Student: What surface does this minibinder cover on its target, the putative Se/S carrier protein-like domain-containing protein from Clostridium?

The target sequence is: MTQYYVLVFKNTLDSIKAEKFLKENSINMTIMPTPTGITQSCGISIKVNPDDINKIKELITENKLTAKAIFGREQSAYRRIYNNEE

The starting binder, with 91 residues, is: MSKLTKEMIEDLEEIISDKIGSKKAKKEARKLLKDLKSGKEAEKLENYHNKVLKELKAQGELPKYAIKDLRKYIVAKYMLLLNPGAFDLNN

Predicted complex (target, then binder):
Amino acid sequence: MTQYYVLVFKNTLDSIKAEKFLKENSINMTIMPTPTGITQSCGISIKVNPDDINKIKELITENKLTAKAIFGREQSAYRRIYNNEE
Amino acid sequence: MSKLTKEMIEDLEEIISDKIGSKKAKKEARKLLKDLKSGKEAEKLENYHNKVLKELKAQGELPKYAIKDLRKYIVAKYMLLLNPGAFDLNN
Repeated sequence: MTQYYVLVFKNTLDSIKAEKFLKENSINMTIMPTPTGITQSCGISIKVNPDDINKIKELITENKLTAKAIFGREQSAYRRIYNNEE
Repeated sequence: MSKLTKEMIEDLEEIISDKIGSKKAKKEARKLLKDLKSGKEAEKLENYHNKVLKELKAQGELPKYAIKDLRKYIVAKYMLLLNPGAFDLNN
């Protein structure tokens, strides 16, 4: 069972734009340090509730939200569920 | 000038010197840099930084690798508070 999801960003600007957009869309979020071992990314990430993940995926598909990757927090590990390869 | 404010001035200088960065973000960074060097805004910025830092520390230990990115995040958020359009990079 996924406890929460973490949005990871290429740079600080992307993290701020995502935070602003999520707040404007009334999606609960909290900033957090980027999990250890995730490289080539901003050290600040966004934690979101599992119930919002389908909406977040939709927003990414519509090019309204940009994230480098999304990880799901499971009991002992992070599992990548999205990666922006473009 | 406090140690924290000196570090945030360095963060602003990095934003200004970034060749790829937004013209609008650089303009706001220069405005804030001027204010900090003249003694303006430092207390407000430090109070905002300490508020965000407290909130992050309440979630657990803040790793060393996030400290610089946290300061950059806070500086950028503060510029957005001063000018909400600073990060709409289309202009």

Tutor: It covers a target helix bearing Leu13, Ile16 and Glu19, strand residues Ile31 to Pro33 and Ile44, and nearby loops. The binder meets this largely nonpolar surface mainly with its third and fourth helices. Every structure and outcome here is a computed prediction, not a measurement, and real binding may differ.

Student: With the starting binder as the current lead, what comes of changing its alanine 66 to leucine and leucine 89 to methionine?

Tutor: This mutant is predicted to be deleterious. Binder Ala66, in helix 4, only grazes target Pro33, Gly43 and Ile44, while binder loop residue Leu89 brushes target Lys17. The mutant cannot be placed reliably on the target, so crowding at position 66 is only a guess.

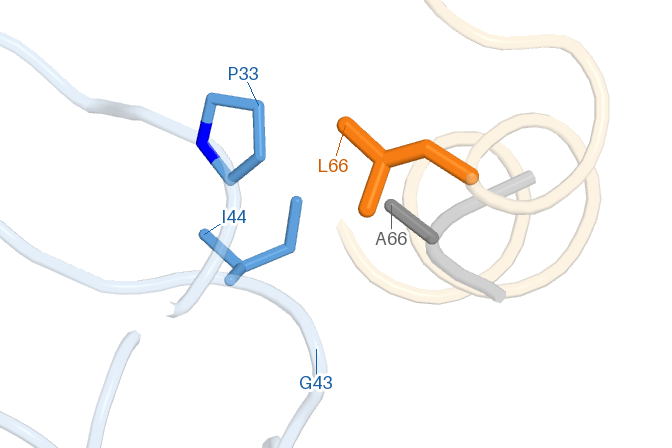
Alanine 66 to leucine, with the old side chain gray, the new one orange, and target Pro33, Gly43 and Ile44 blue. Dashes in these pictures mark polar contacts in a single prediction; some don't hold up in repeat predictions, and the text doesn't count them.

Student: What about aspartate 69 to alanine with leucine 89 to lysine?

Tutor: That pair is also predicted to be deleterious, and no dependable binding arrangement emerges. Binder Asp69, in helix 4, hydrogen bonds to the backbone of target Gly43, which alanine's side chain cannot do. The new lysine might also repel target Lys17.

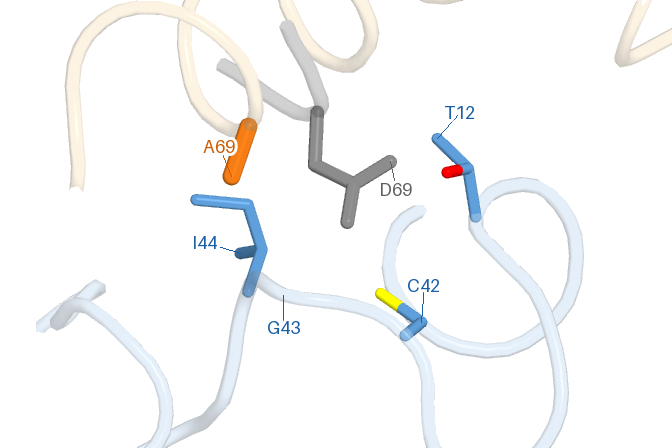
Aspartate 69 to alanine, with target Thr12, Cys42, Gly43 and Ile44.

Student: And leucine 56 to isoleucine with alanine 76 to leucine?

Tutor: The predicted effect is strongly deleterious. Binder Leu56, in helix 3, rests on target Ile31 and Met32, and binder Ala76, in helix 4, sits against target Ile16. Leucine may be too bulky at 76, but the mutant's placement is uncertain and the changes cannot be separated.

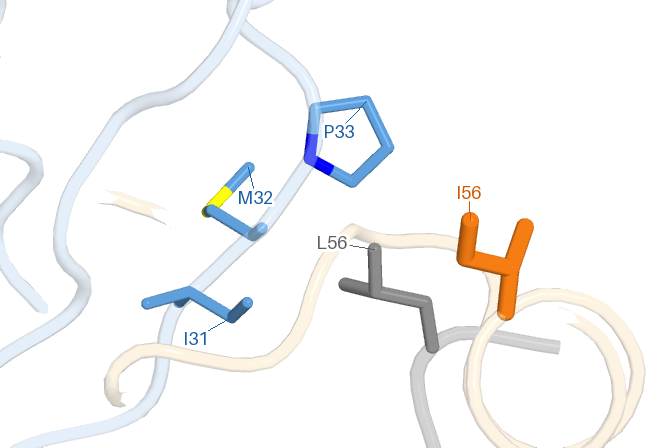
Leucine 56 to isoleucine, overlaid on the earlier pose, with target Ile31, Met32 and Pro33.

Student: How about glycine 21 to tyrosine with leucine 56 to tyrosine?

Tutor: Together they are predicted to be beneficial, and this becomes the current lead. Binder Gly21, in a loop, has no lasting contact, whereas Tyr21 lies against target Leu13, and its neighbor Ile20 now meets target Asn11 and Leu13. Binder Tyr56 keeps leucine's contacts, adds target Pro33 and Ile44, and hydrogen bonds to the target's Gly43 backbone. Covering more nonpolar surface plausibly outweighs the loss of binder Tyr65's hydrogen bonds to target Thr36.

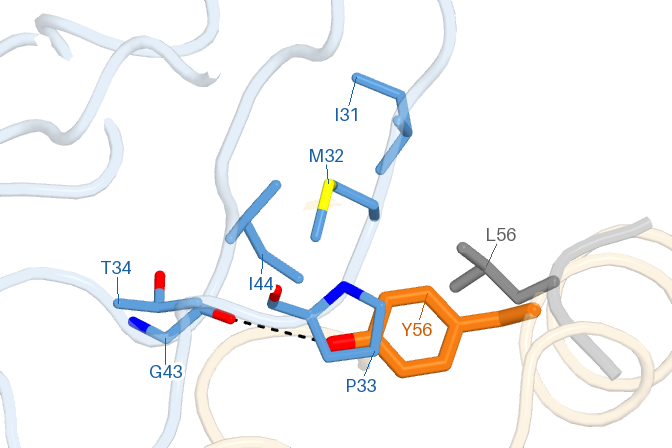
Leucine 56 to tyrosine, with target Ile31 to Thr34, Gly43 and Ile44.

Student: What follows from tyrosine 73 to aspartate with asparagine 90 to tryptophan?

Tutor: A strongly deleterious effect is predicted. Binder Tyr73, in helix 4, nestles against target Ile16, Ile31 and Ile44 and hydrogen bonds to target Glu19, while binder Asn90 has no regular partner. The mutant has no trustworthy placement, but a short, negative side chain probably sits badly among isoleucines and beside a glutamate.

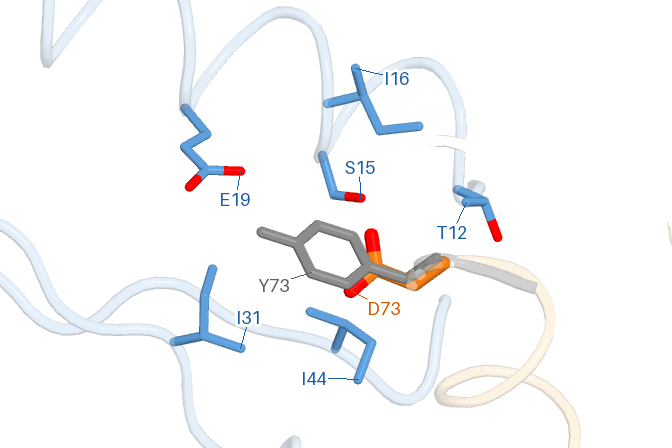
Tyrosine 73 to aspartate, overlaid on the earlier pose, with target Ile16, Glu19, Ile31 and Ile44.

Student: And proline 63 to serine with tyrosine 73 to glutamine?

Tutor: This one is predicted to be deleterious. In the binder's loop, Ser63 loses proline's contact with target Pro33. Binder Gln73 still reaches target Ile16 and Ile44 and hydrogen bonds to Ser15, but leaves Ile31 and Glu19. Both changes give up nonpolar contact, which may be the cost.

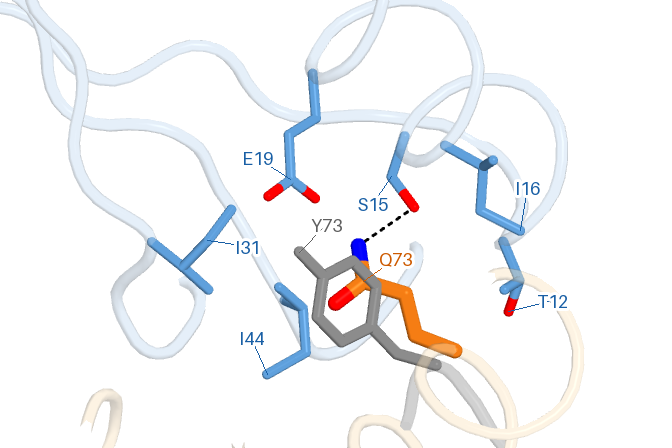
Tyrosine 73 to glutamine, with target Ser15, Ile16, Glu19, Ile31 and Ile44.

Student: What about leucine 70 to valine with asparagine 91 to serine?

Tutor: The prediction is neutral, so the current lead stays. At binder position 70, in helix 4, valine touches target Ile44 as leucine does, so the smaller side chain seems sufficient. Neither residue at the binder's tail position 91 engages the target consistently.

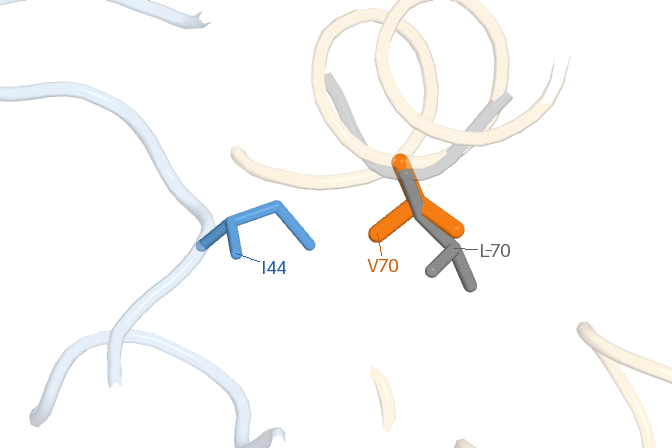
Leucine 70 to valine, with target Ile44.

Student: And tyrosine 73 to phenylalanine alone?

Tutor: It is predicted to be beneficial and is carried forward. Removing the hydroxyl forfeits the hydrogen bond to target Glu19, but the ring fits against target Ser15, Ile16, Glu19, Ile31 and Ile44. Binder Lys77 and Leu80 also gain contact with target Ile16 and Lys20, respectively. This patch appears to value the ring over the polar group.

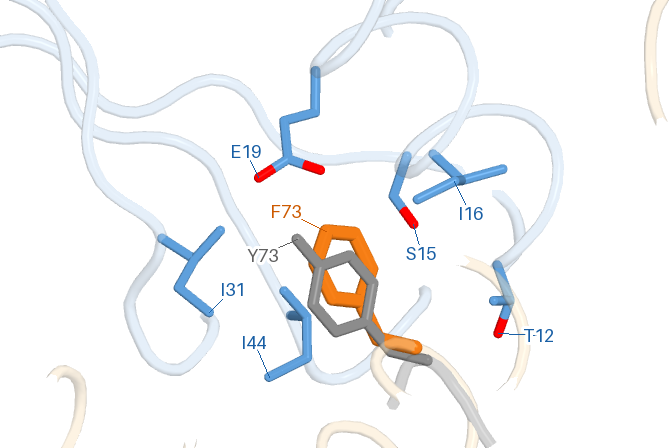
Tyrosine 73 to phenylalanine, with target Ser15, Ile16, Glu19, Ile31 and Ile44.

Student: How does phenylalanine 73 to isoleucine with leucine 80 to glutamine fare?

Tutor: That mutant is predicted to be strongly deleterious. The binder shifts: its Ile73 lies on target Ile31, Met32 and Pro33, and its residue 80 leaves target Ile16 and Lys20 to hydrogen bond with Thr36 and the Thr34 backbone. Binder Tyr56 and Gln59 lose strand contacts too. The original pair may hold helix 4 in register.

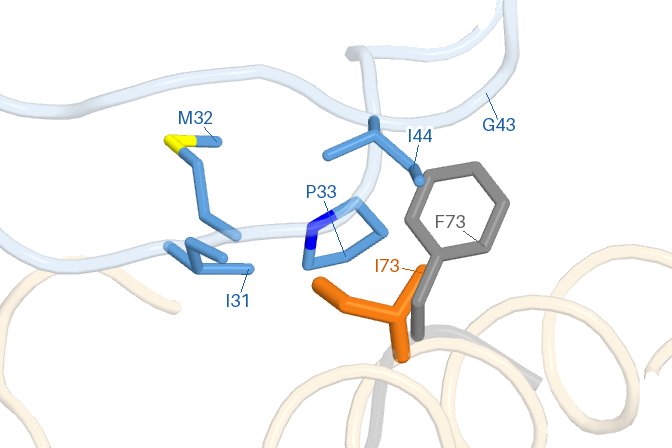
Phenylalanine 73 to isoleucine, with the old binder overlaid on the new pose beside target Ile31, Met32 and Pro33.

Student: What does leucine 89 to aspartate do?

Tutor: This change is predicted to be beneficial and joins the current lead. Binder Leu89 has no persistent contact at this stage, whereas Asp89 forms a salt bridge with target Lys17. A negative group seems a better partner for that positive side chain.

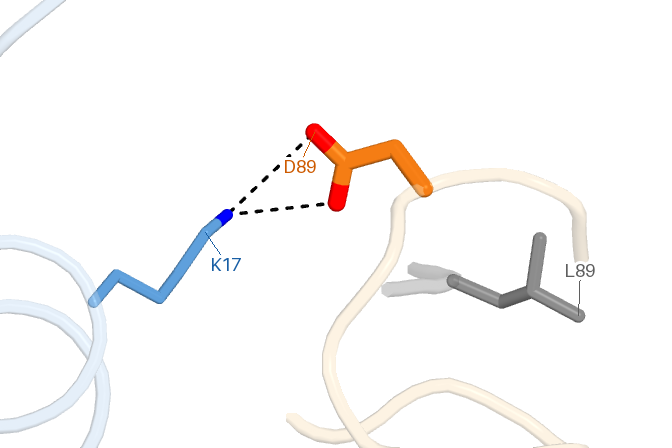
Leucine 89 to aspartate, with target Lys17.

Student: And tyrosine 56 to isoleucine with leucine 70 to valine?

Tutor: The combination is predicted to be beneficial, and both are kept. Binder residue 56 retains target Ile31 and Pro33 and trades Met32 for Ile44, which binder Val70 also touches. Binder Gln59 picks up target Met32 and a hydrogen bond to Lys47, and binder Leu62 replaces Pro63 against target Pro33. Compact branched side chains may let the helices settle better. Valine's earlier neutral showing hints that position 56 matters more, without proving it.

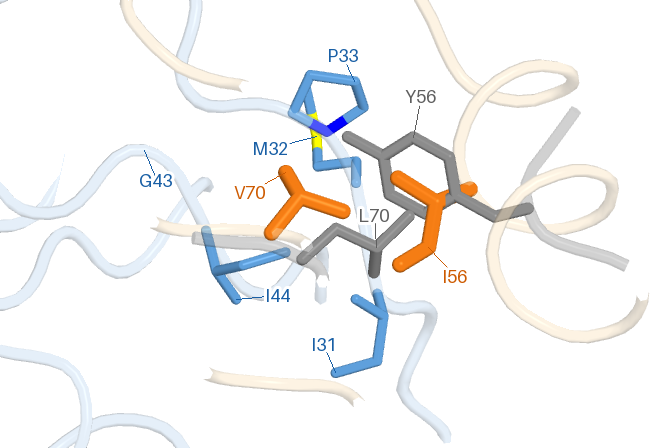
Tyrosine 56 to isoleucine and leucine 70 to valine, with target Ile31, Met32, Pro33 and Ile44.

Student: What about aspartate 69 to glutamine with proline 84 to tyrosine?

Tutor: They are predicted to be deleterious. Binder Gln69 still touches target Cys42 but loses Gly43, including the backbone hydrogen bond. Binder Pro84, in a loop, only skims target Lys20, whereas Tyr84 contacts and hydrogen bonds with target Lys20 and Glu24. Those additions may not repay the loss at 69.

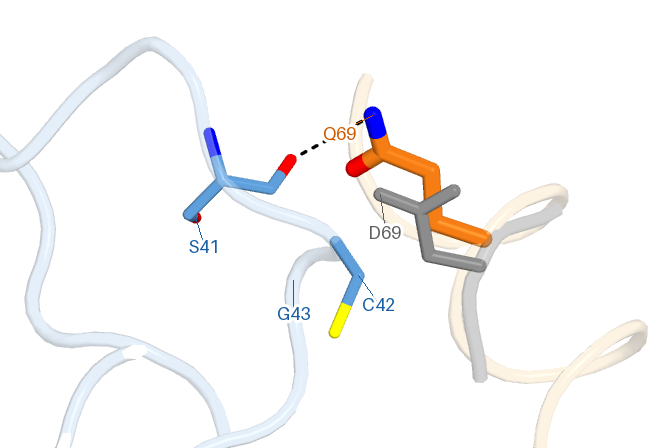
Aspartate 69 to glutamine, with target Ser41, Cys42 and Gly43.

Student: And tyrosine 65 to valine with leucine 80 to glutamine?

Tutor: Here the predicted effect is neutral, and neither is kept. Binder Tyr65, in helix 4, now only brushes target Thr36 and Gly37, so valine has little to lose. Binder Gln80 keeps target Lys20 while leaving Ile16. That tolerance suggests isoleucine at 73 is the likelier culprit in the mutant that shifts.

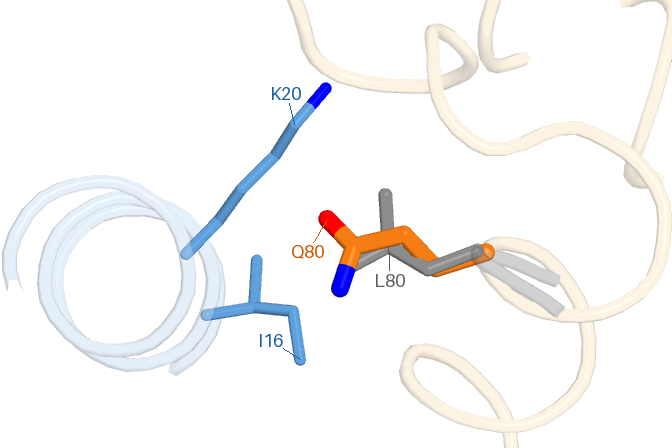
Leucine 80 to glutamine, with target Ile16 and Lys20.

Student: How about tyrosine 21 to glutamine with tyrosine 65 to histidine?

Tutor: A deleterious result is predicted. Binder Gln21 hardly reaches target Leu13, and binder Ile20 loses target Asn11 and Leu13. Binder His65 makes no stable contact, though tyrosine makes little there either. Loosening of the loop over target Leu13 is the more plausible cause.

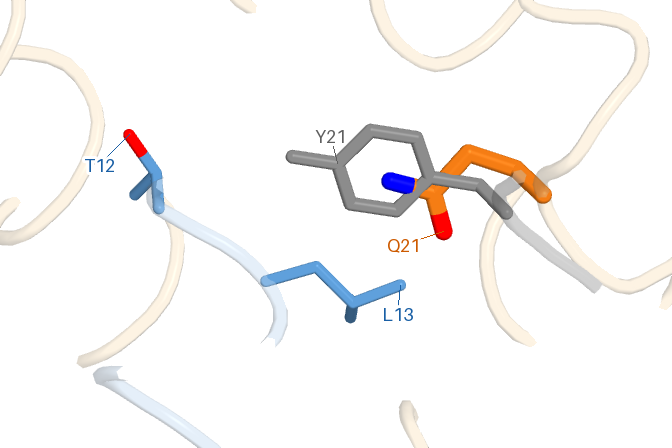
Tyrosine 21 to glutamine, with target Thr12 and Leu13.

Student: What comes of lysine 72 to serine with phenylalanine 73 to isoleucine?

Tutor: The pair is predicted to be strongly deleterious. Binder Ser72 retains little of lysine's contact with target Thr12. Binder Ile73 meets target Thr12, Ile16 and Ile44 but loses Ser15 and Ile31. Isoleucine apparently cannot span the patch as a ring does, though the serine may contribute.

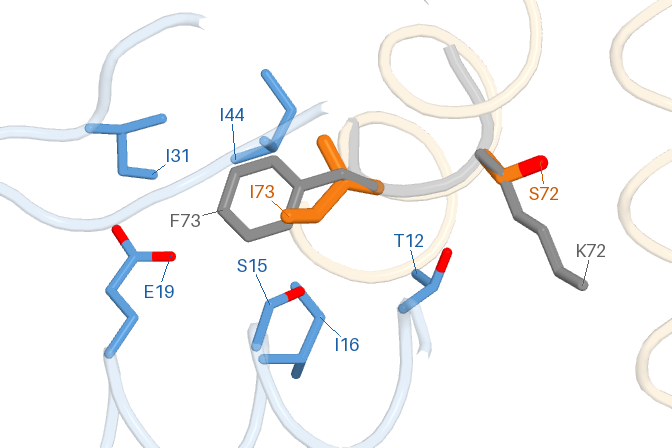
Lysine 72 to serine and phenylalanine 73 to isoleucine, with target Thr12, Ser15, Ile16, Ile31 and Ile44.

Student: And tyrosine 21 to histidine with leucine 62 to aspartate?

Tutor: This too is predicted to be strongly deleterious. Binder His21 keeps contact with target Leu13, but binder Asp62 scarcely meets target Pro33, where leucine rests. Binder Glu61 moves against that strand, and binder Asp88 loses its salt bridge to target Lys20. Putting a charge at a nonpolar contact may unsettle the wider interface.

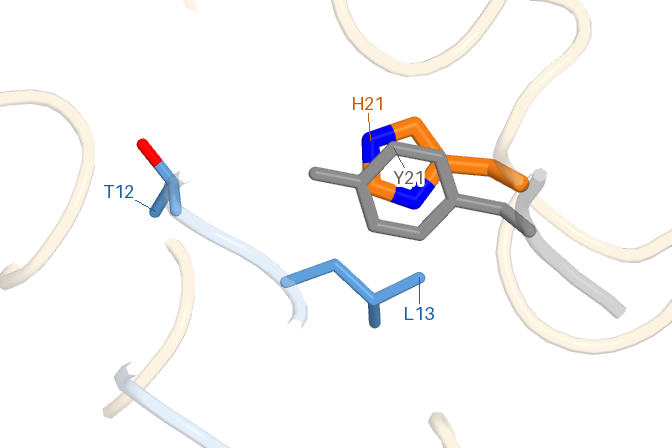
Tyrosine 21 to histidine, with target Thr12 and Leu13.

Student: What about isoleucine 20 to methionine with glycine 60 to isoleucine?

Tutor: The prediction is strongly deleterious. Binder Ile20 lies against target Asn11 and Leu13, and binder Gly60 just grazes target Pro33. The loop may need glycine's flexibility, but with no reliable placement for the mutant, the contacts cannot explain the result.

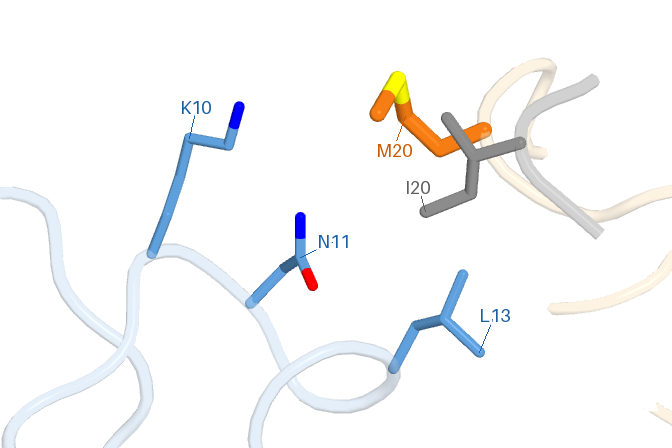
Isoleucine 20 to methionine, with target Lys10, Asn11 and Leu13.

Student: Which design ranks best overall?

Tutor: The current lead, carrying glycine 21 to tyrosine, leucine 56 to isoleucine, leucine 70 to valine, tyrosine 73 to phenylalanine and leucine 89 to aspartate. Relative to the start, this set is predicted to be strongly beneficial, and the interface is modelled with confidence.

Its sequence is: MSKLTKEMIEDLEEIISDKIYSKKAKKEARKLLKDLKSGKEAEKLENYHNKVLKEIKAQGELPKYAIKDVRKFIVAKYMLLLNPGAFDDNN

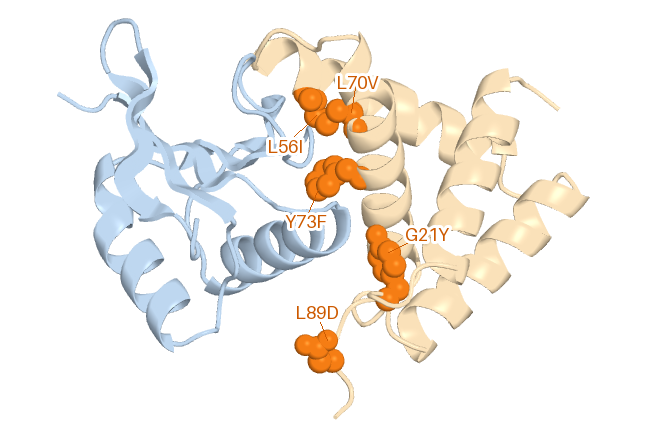
The whole final complex, with the target pale blue, the binder pale orange, and side chains that differ from the start as orange spheres.

Student: So what does this target want from a binder?

Tutor: The predictions favor a nonpolar center, with binder Phe73 spanning target Ile16, Ile31 and Ile44. Around it, binder Ile56, Leu62 and Val70 cover the strands, small Ala76 sits against the target helix, and binder Ile20 and Tyr21 cover target Leu13.

At the rim they favor matched polar groups. Binder Asp69 hydrogen bonds to the target's Gly43 backbone, and binder Gln59 to target Lys47. Binder Lys77, Asp88 and Asp89 pair with target Glu19, Lys20 and Lys17, respectively. Binder positions 65 and 80 appear more forgiving.

On the binder, they argue against losing the ring at 73, replacing Asp69, putting glutamine at 21 or aspartate at 62, and adding bulk at 60 or 76. Those cautions come from paired changes, so the clearest predicted preferences are the two seen alone: phenylalanine over tyrosine at 73, and aspartate over leucine at 89.